# Shaping a nanobody interface on a calponin-homology domain

The target is a calponin-homology (CH) domain-containing protein from Spirurina, and the sequence shown may be just one domain of it: MKKGDFVEIQAHITVIVTLQDEIFSQAQVIKPFNPASIKEALLRWCQHKLQGYPVKVTNFSSSWADGMAFCALIHRFAPDAFDFNMLDPRNRRGNFELAFKVAEDNGVVPLLEVDDMLMMGDRPDWKCVFTYVQTFYKEFKDRP

The starting binder is a nanobody (VHH) of 112 residues: EVQLVESGGGLVQAGGSLRLSCVASGISVRSSALAWYRQPPGNERDWVATIQLRLIYYADSVKGRFTVSRDNAKNTLYLQMNSLEPEDTATYYCWDFFDQIWGQGTLVTVSS

Predicted starting complex, target first:
């Protein structure tokens, strides 16, 4: 088995595995690797980082459909990039354009495009959103 | 119900090429985290490649020879295998990370 190849790919998929040590565990041992545990851990990380923002994130689908959650998440780590309070939830295209551009400028891998989110409408495919938000975690997990 | 069905395996001479297909149902190949694994006879399953949105990763042993792609309209994942070597002989599986589902596998035999 080639550990180097396996570790690189597992690191991308499993970057969330260490969330329990940072956010939601009292120094507990990392749980067995599985998608449901990773999904829950990433959701909790988002909720923690978004404390104080007027957004509710309860899933990786409808909670992200208007772009405000993406804007809040990137603003949390780049608060000088724009004025969050001037955003309008009804301007979905504008919100996605802003969030994705600022995220890319701050090192987040640009996995989703604005038109992908708009085409999916009010209930975007949770796997797309989850995968992209993982890249936020990968980039920002070690920042205050 | 999520199902993955591999096809395209067969007997090929060293240096040859094959394209494997993995037809998915119950999921979208566009958004899923999908991988190819292979199991050489009498050995453990080895990771070959992963595709997740725009991210594509390859094991060092296949880099430059194998290419992963997908056709969203047919909901199908492909593995194009070029410059095949006898060491590539294995049953090839596609795997869906989010649902933890394996396909049934397709056998590739590379003869010298």
């Amino acid at each position: 088995m080639k550990k180097g190849d396996f570790v690189e790919i597992q690191a991308h998929i499993t970057v969330i595995v260490t969330l329990q040590d940072e956010i939601f565990s009292q120094a507990q041992v990392i749980k067995p690797f599985n998608p449901a545990s990773i999904k829950e851990a990433l959701l909790r990380w988002c909720q923690h980082k978004l404390q104080g923002y007027p957004v509710k994130v309860t899933n990786f689908s409808s909670s992200w459909a208007d772009g405000m959650a993406f804007c809040a998440l990137i603003h949390r780590f780049a608060p000088d990039a724009f004025d969050f309070n001037m955003l309008d939830p009804r301007n979905r295209r504008g919100n996605f354009e802003l969030a994705f551009k600022v995220a890319e400028d701050n090192g987040v891998v640009p996995l989703l495009e604005v038109d992908d989110m708009l085409m999916m409408g009010d209930r975007p495919d949770w796997k797309c959103v989850f995968t992209y938000v993982q890249t936020f975690y990968k980039e920002f997990k070690d920042r205050p | 119900e999520v199902q993955l069905v591999e096809s395209g395996g067969g007997l090929v001479q060293a240096g040859g090429s094959l394209r494997l297909s993995c037809v998915a149902s119950g999921i979208s190949v566009r958004s899923s985290a999908l991988a190819w694994y292979r199991q050489p006879p009498g050995n453990e399953r080895d990771w070959v490649a992963t595709i997740q949105l725009r991210l594509i990763y390859y094991a060092d042993s296949v880099k430059g020879r194998f290419t992963v792609s997908r056709d969203n309209a047919k909901n199908t994942l492909y593995l194009q295998m070029n410059s095949l070597e006898p060491e590539d002989t294995a049953t090839y599986y596609c795997w869906d990370f989010f649902d933890q589902i394996w396909g049934q596998g397709t056998l590739v035999t590379v003869s010298s």

Residues are numbered sequentially along each chain, not by an antibody convention. The site on the target combines helical residues, including Pro35, Asp116 and much of the stretch from Trp126 to Gln134, with loop residues such as Phe33, Leu111, Glu113 and Asp125. The binder's CDR1 meets Asp116, Asp125 and Lys127, CDR2 lies across Leu111, Cys128 and Thr131, and CDR3 reaches Phe33, Pro35, Trp126, Lys127 and Phe130.

All structures and outcomes here are predicted rather than measured, and real binding may differ. Each mutant is built on, and compared with, the best design so far, called the working design.

## The charged contacts

The first mutant changes binder Arg54 to His. This CDR2 arginine forms a salt bridge with target Glu113, rests against Leu111 and hydrogen bonds to the backbone of Pro110. The predicted effect on binding is detrimental. The complex cannot be modelled reliably, so no new contacts can be assigned. Histidine is shorter and mostly uncharged, and may be unable to replace the arginine's interactions in this setting.

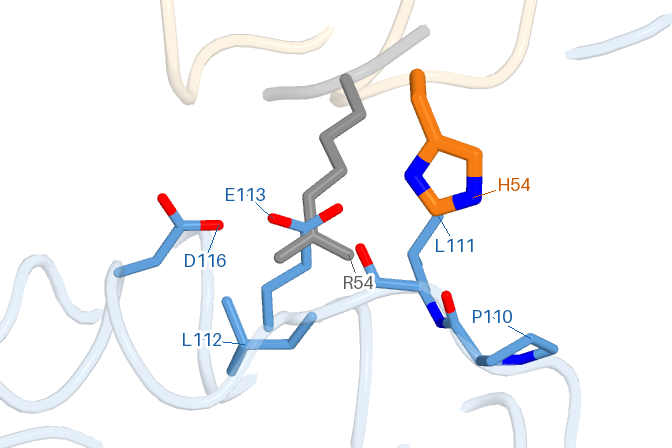
Arg54 to His near target Pro110, Leu111, Glu113 and Asp116, with the old side chain in gray, the new one in orange and target residues in blue. In every panel, a dashed line is a polar contact in that particular model; the text counts only contacts that most of the models share.

The next mutant combines Arg30 to Ser in CDR1 with Asp99 to Glu in CDR3. The original residues form salt bridges with target Asp116 and Lys127, respectively. In this variant, the modelled interaction with the target is roughly preserved. The binder repositions, and neither new residue keeps a consistent contact, which suggests that these salt bridges contribute little. Exposed ion pairs often do, because water solvates the separated charges well. The working design is unchanged.

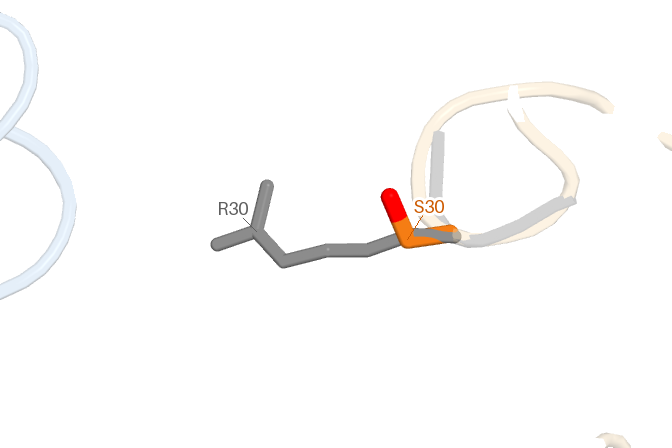
Arg30 to Ser, with the old binder laid onto the new pose and no target residue near enough to draw.

Changing binder Arg30 to Lys keeps the positive charge that pairs with target Asp116. The substitution appears neutral for predicted binding and is not adopted. The binder moves and the lysine finds no lasting partner, again implying that the bridge is dispensable.

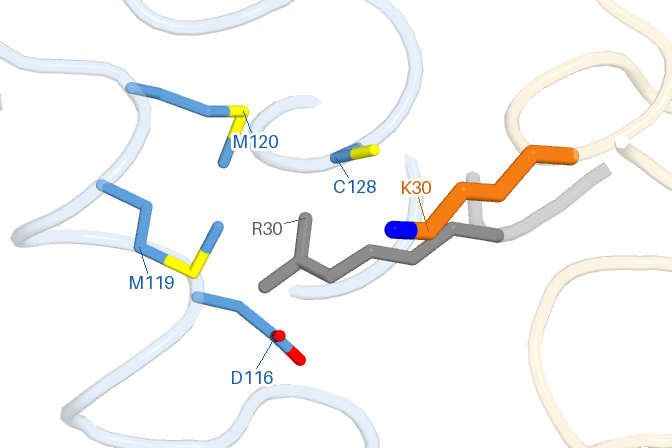
Arg30 to Lys, shown with target Asp116, Met119, Met120 and Cys128.

## Side-chain shape across the three loops

Binder Phe97, in CDR3, lies against target Phe33 and Pro35. The effect of changing Phe97 to Val is predicted to be detrimental. No dependable binding arrangement emerges. Valine is hydrophobic but much smaller, and probably cannot cover the surface that the ring does.

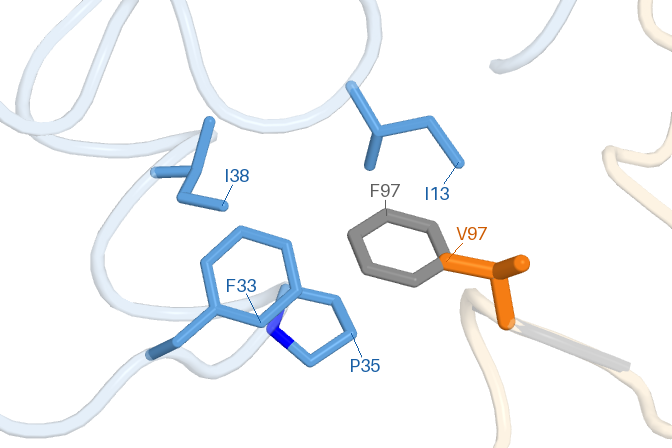
Phe97 to Val, laid onto the earlier design's pose beside target Ile13, Phe33, Pro35 and Ile38.

Binder Ser31, in CDR1, hydrogen bonds to target Asp125. In the Ser31 to Thr variant, the computed interaction is weakened, and the binder's placement becomes uncertain. Threonine retains the hydroxyl, so its extra methyl group may crowd the site or turn the hydroxyl away from its partner.

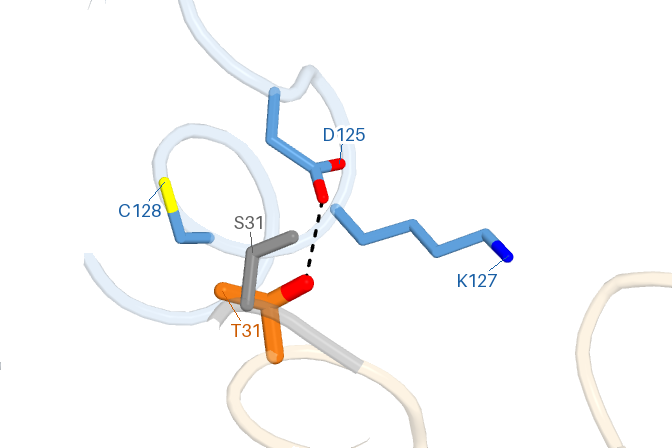
Ser31 to Thr, shown with target Asp125, Lys127 and Cys128.

Changing Leu55 to Gln puts a polar group where the binder's CDR2 leans on target Leu111. Predicted binding seems about the same. Glutamine still touches Leu111, and a change in pose brings binder Ser31 snugly against target Asp125. The methylene groups of glutamine may stand in for leucine. The starting sequence remains the working design.

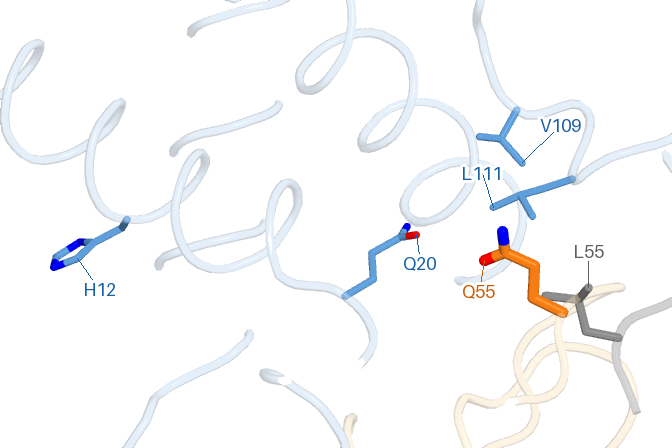
Leu55 to Gln, shown with target His12, Gln20, Val109 and Leu111.

The following mutant pairs Ser31 to Glu with Leu55 to Val, altering the binder's contacts with target Asp125 and Leu111. The predicted effect is strongly detrimental, and no credible complex is obtained. Glutamate would place a larger, negative side chain beside an aspartate, while valine shortens the reach toward Leu111. Either could be responsible.

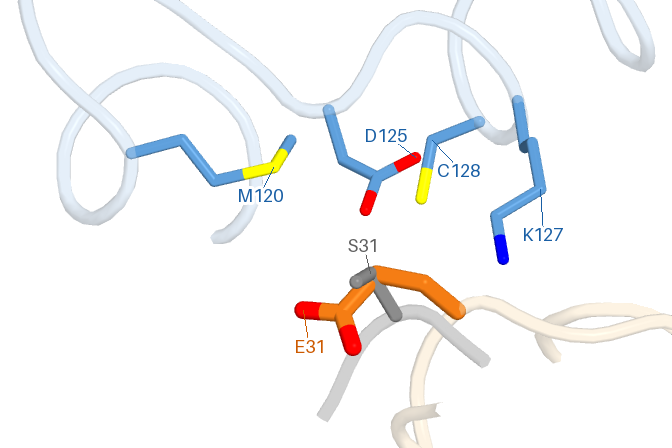
Ser31 to Glu, shown with target Met120, Asp125, Lys127 and Cys128.

Arg30 to Lys is now combined with Phe97 to Ile, changing the binder residues that meet target Asp116 and the Phe33 and Pro35 patch. In this variant, the modelled interaction is weakened, with no trustworthy pose. Since Lys30 alone is neutral, isoleucine is the likelier cause. Like valine, it offers a branched aliphatic group in place of a broad, flat ring.

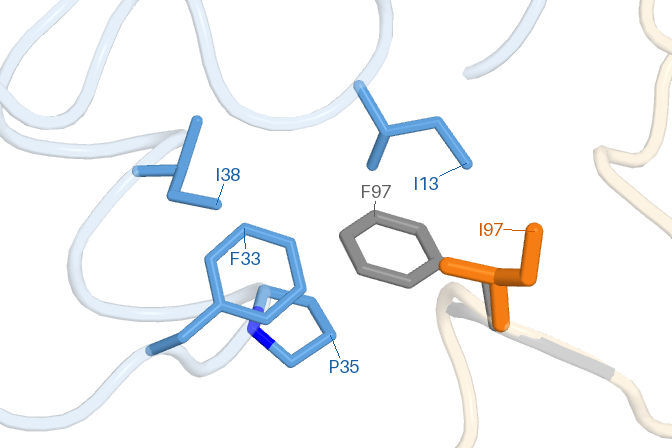
Phe97 to Ile, laid onto the earlier design's pose beside target Ile13, Phe33, Pro35 and Ile38.

## The rim and the Pro35 patch

Another mutant joins Tyr57 to Gln with Asp99 to Glu. Binder Tyr57, in CDR2, has no persistent contact with the target, whereas Asp99 pairs with target Lys127. The pair appears to help predicted binding greatly, and this mutant becomes the working design.

The contacts do not explain the gain. Neither new residue engages the target consistently, and the hydrogen bond from binder Gln52 to target Thr131 disappears as the binder resettles. Glu99 has already featured in a neutral mutant, which hints at a role for Gln57, but neither substitution is tested alone.

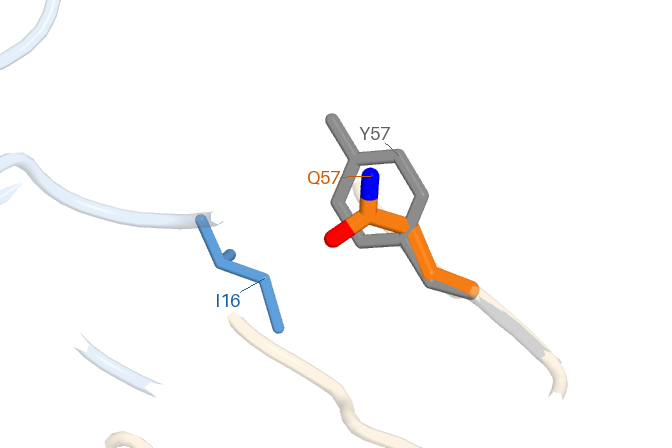
Tyr57 to Gln near target Ile16, with the old binder laid onto the new pose.

In the working design, binder Phe97 contacts target Ile13, Phe33 and Pro35. The effect of changing Phe97 to Trp is predicted to be favorable, and the substitution is carried forward. In an adjusted pose, the indole lies against Ile16, Pro35, Ile38 and Phe130. Together with the valine and isoleucine results, this suggests that the patch rewards a large aromatic surface able to span its separate hydrophobic residues.

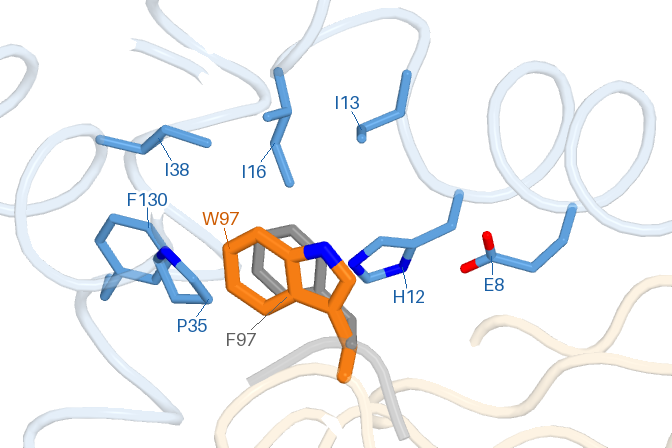
Phe97 to Trp, shown with target Ile13, Ile16, Pro35, Ile38 and Phe130.

## The surface around Leu111 and Cys128

Arg54 to His is made again, on the working design that carries Gln57, Trp97 and Glu99. Here the binder's arginine lies along target Leu111 and Glu113 and forms a salt bridge with the latter. In this variant, the predicted interaction is weakened. The binder shifts, and histidine touches Glu113 and hydrogen bonds to Asp116. These contacts apparently fail to make up for the lost salt bridge and Leu111 packing.

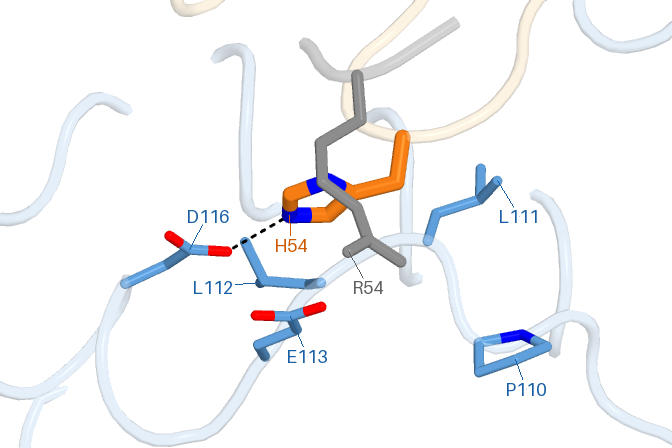
Arg54 to His, shown with target Pro110, Leu111, Leu112, Glu113 and Asp116.

The next mutant combines Arg30 to Lys with Leu53 to His. Binder Arg30 now only grazes target Met120, Asp125 and Cys128, while Leu53 sits among Leu111, Cys128 and Thr131. The pair seems to hurt predicted binding badly. In the altered pose Lys30 gains a salt bridge with Asp116, but His53 misses Leu111, and binder Arg54 no longer lies against Glu113. A polar ring on a largely nonpolar surface is the plausible culprit, since Lys30 is neutral in the starting design, although His53 is not tested alone.

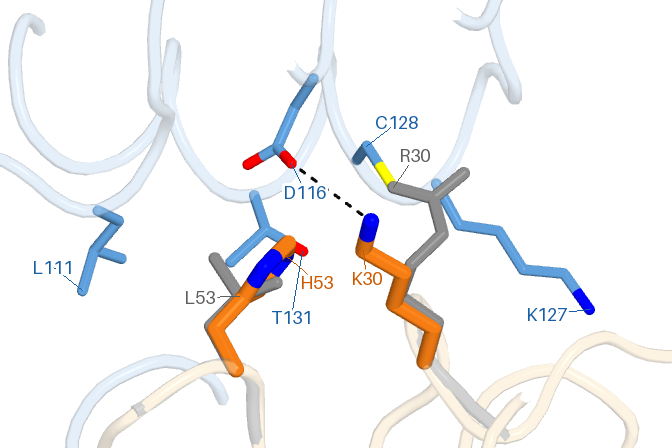
Leu53 to His and Arg30 to Lys, with the old binder laid onto the new pose beside target Leu111, Asp116, Cys128 and Thr131.

## The helix bearing Phe130 and its surroundings

Gln52 to Thr is paired with Gln100 to Ile. Binder Gln52 brushes target His12, Leu111 and Thr131, and Gln100 rests on Pro35. The computed effect on binding is strongly detrimental. The binder reorients, with Thr52 against Thr131 and Ile100 against Phe33 and Pro35. These contacts look reasonable and do not account for the loss, so added packing is no guarantee of a better design.

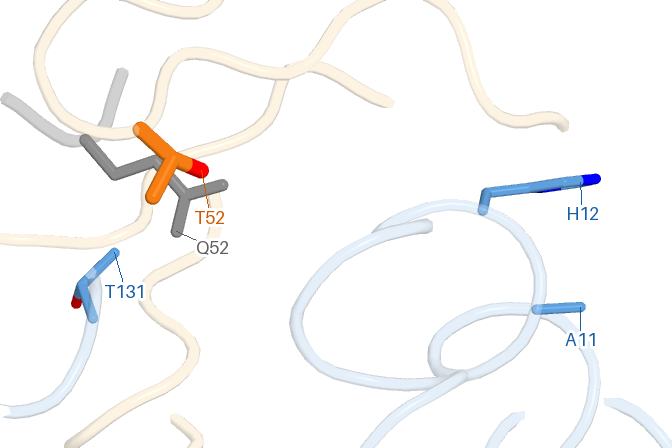
Gln52 to Thr, shown with target Ala11, His12 and Thr131.

A further mutant carries Gln57 to Ile and Phe98 to Trp. Binder Gln57 just reaches target His12, while Phe98 nestles against Trp126, Lys127 and Phe130. In this variant, the modelled interaction is greatly weakened. Ile57 packs against His12, and Trp98 adds Pro35 to the old partners of phenylalanine. However, the binder moves, and its Leu55, Trp97 and Gln100 lose their packing against target Leu111, Phe130 and Pro35, respectively. Adjacent tryptophans may compete for the same surface, though Ile57 could also contribute.

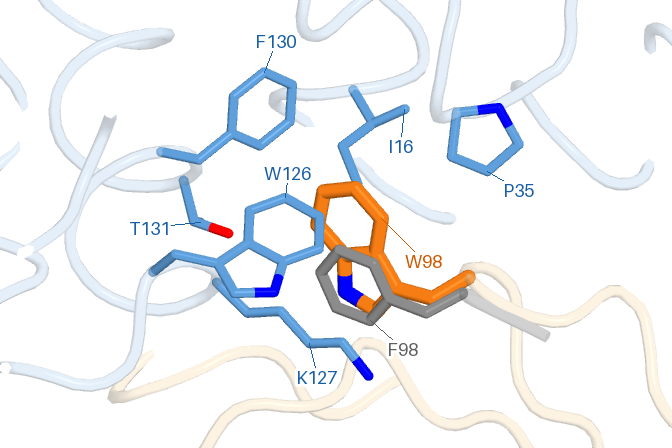
Phe98 to Trp, shown with target Pro35, Trp126, Lys127 and Phe130.

## Between Glu113 and Cys128

Arg30 to Phe is combined with Arg54 to His. Binder Arg30 makes only glancing contact with target Met120, Asp125 and Cys128, whereas Arg54 lies along Leu111 and pairs with Glu113. Together the substitutions appear to help predicted binding, and both enter the working design.

In the new pose, Phe30 rests on Cys128. His54 fits against Leu111, Glu113 and Asp116, hydrogen bonds to Asp116, and makes a backbone-to-backbone hydrogen bond with Leu111. Binder Gln52 also gains a hydrogen bond to the backbone of target Ile16. Because His54 alone is detrimental on the same background, Phe30 seems to tip the balance, perhaps by seating the binder so that histidine fits. Phe30 is not tested alone, so whether histidine helps or is merely tolerated remains open.

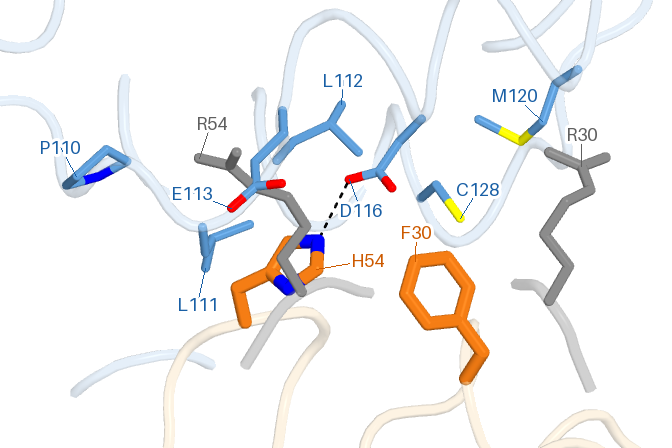
Arg30 to Phe and Arg54 to His, shown with target Leu111, Glu113, Asp116, Met120 and Cys128.

## What this target wants from a binder

The best design overall carries Arg30 to Phe, Arg54 to His, Tyr57 to Gln, Phe97 to Trp and Asp99 to Glu. Its interface is modelled with confidence, and its predicted binding is far better than that of the starting design.

Its sequence is: EVQLVESGGGLVQAGGSLRLSCVASGISVFSSALAWYRQPPGNERDWVATIQLHLIQYADSVKGRFTVSRDNAKNTLYLQMNSLEPEDTATYYCWDWFEQIWGQGTLVTVSS

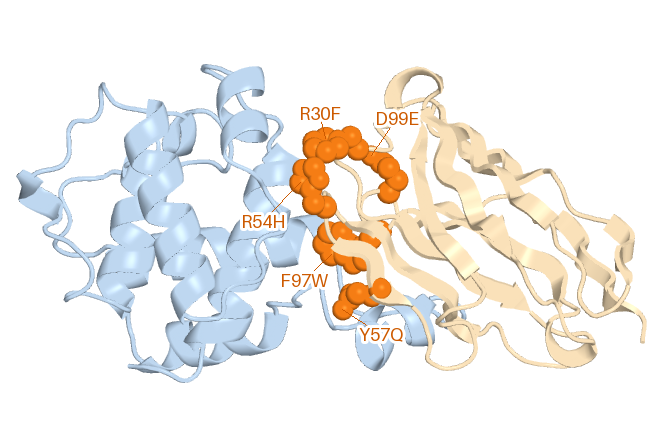
The final complex, with the target in pale blue, the binder in pale orange and the side chains that differ from the start as orange spheres.

The predictions favor an interface built on well-fitted nonpolar contacts. Binder position 97 does best with a large aromatic, with tryptophan spanning target Ile16, Phe33, Pro35, Ile38 and Phe130. Beside it, Phe98 covers Trp126, Lys127 and Phe130. In CDR2, Leu53 supplies a nonpolar side chain for target Leu111, Leu112, Cys128 and Thr131, while Leu55 meets Val17, Val109 and Leu111, at a position that also tolerates glutamine in the starting design.

Around these, the predictions favor a small serine at binder position 31 for target Asp125, and keeping the glutamines at 52 and 100. Gln57 and Glu99 are supported as a pair. Position 54 prefers arginine while Arg30 is present, and histidine fares well only alongside Phe30. The starting salt bridges from positions 30 and 99 appear expendable.

The models argue against branched aliphatic residues at 97 and larger side chains at 31. Histidine at 53, tryptophan at 98, valine at 55, threonine at 52 and isoleucine at 57 or 100 also call for caution, although each appears only in a double mutant.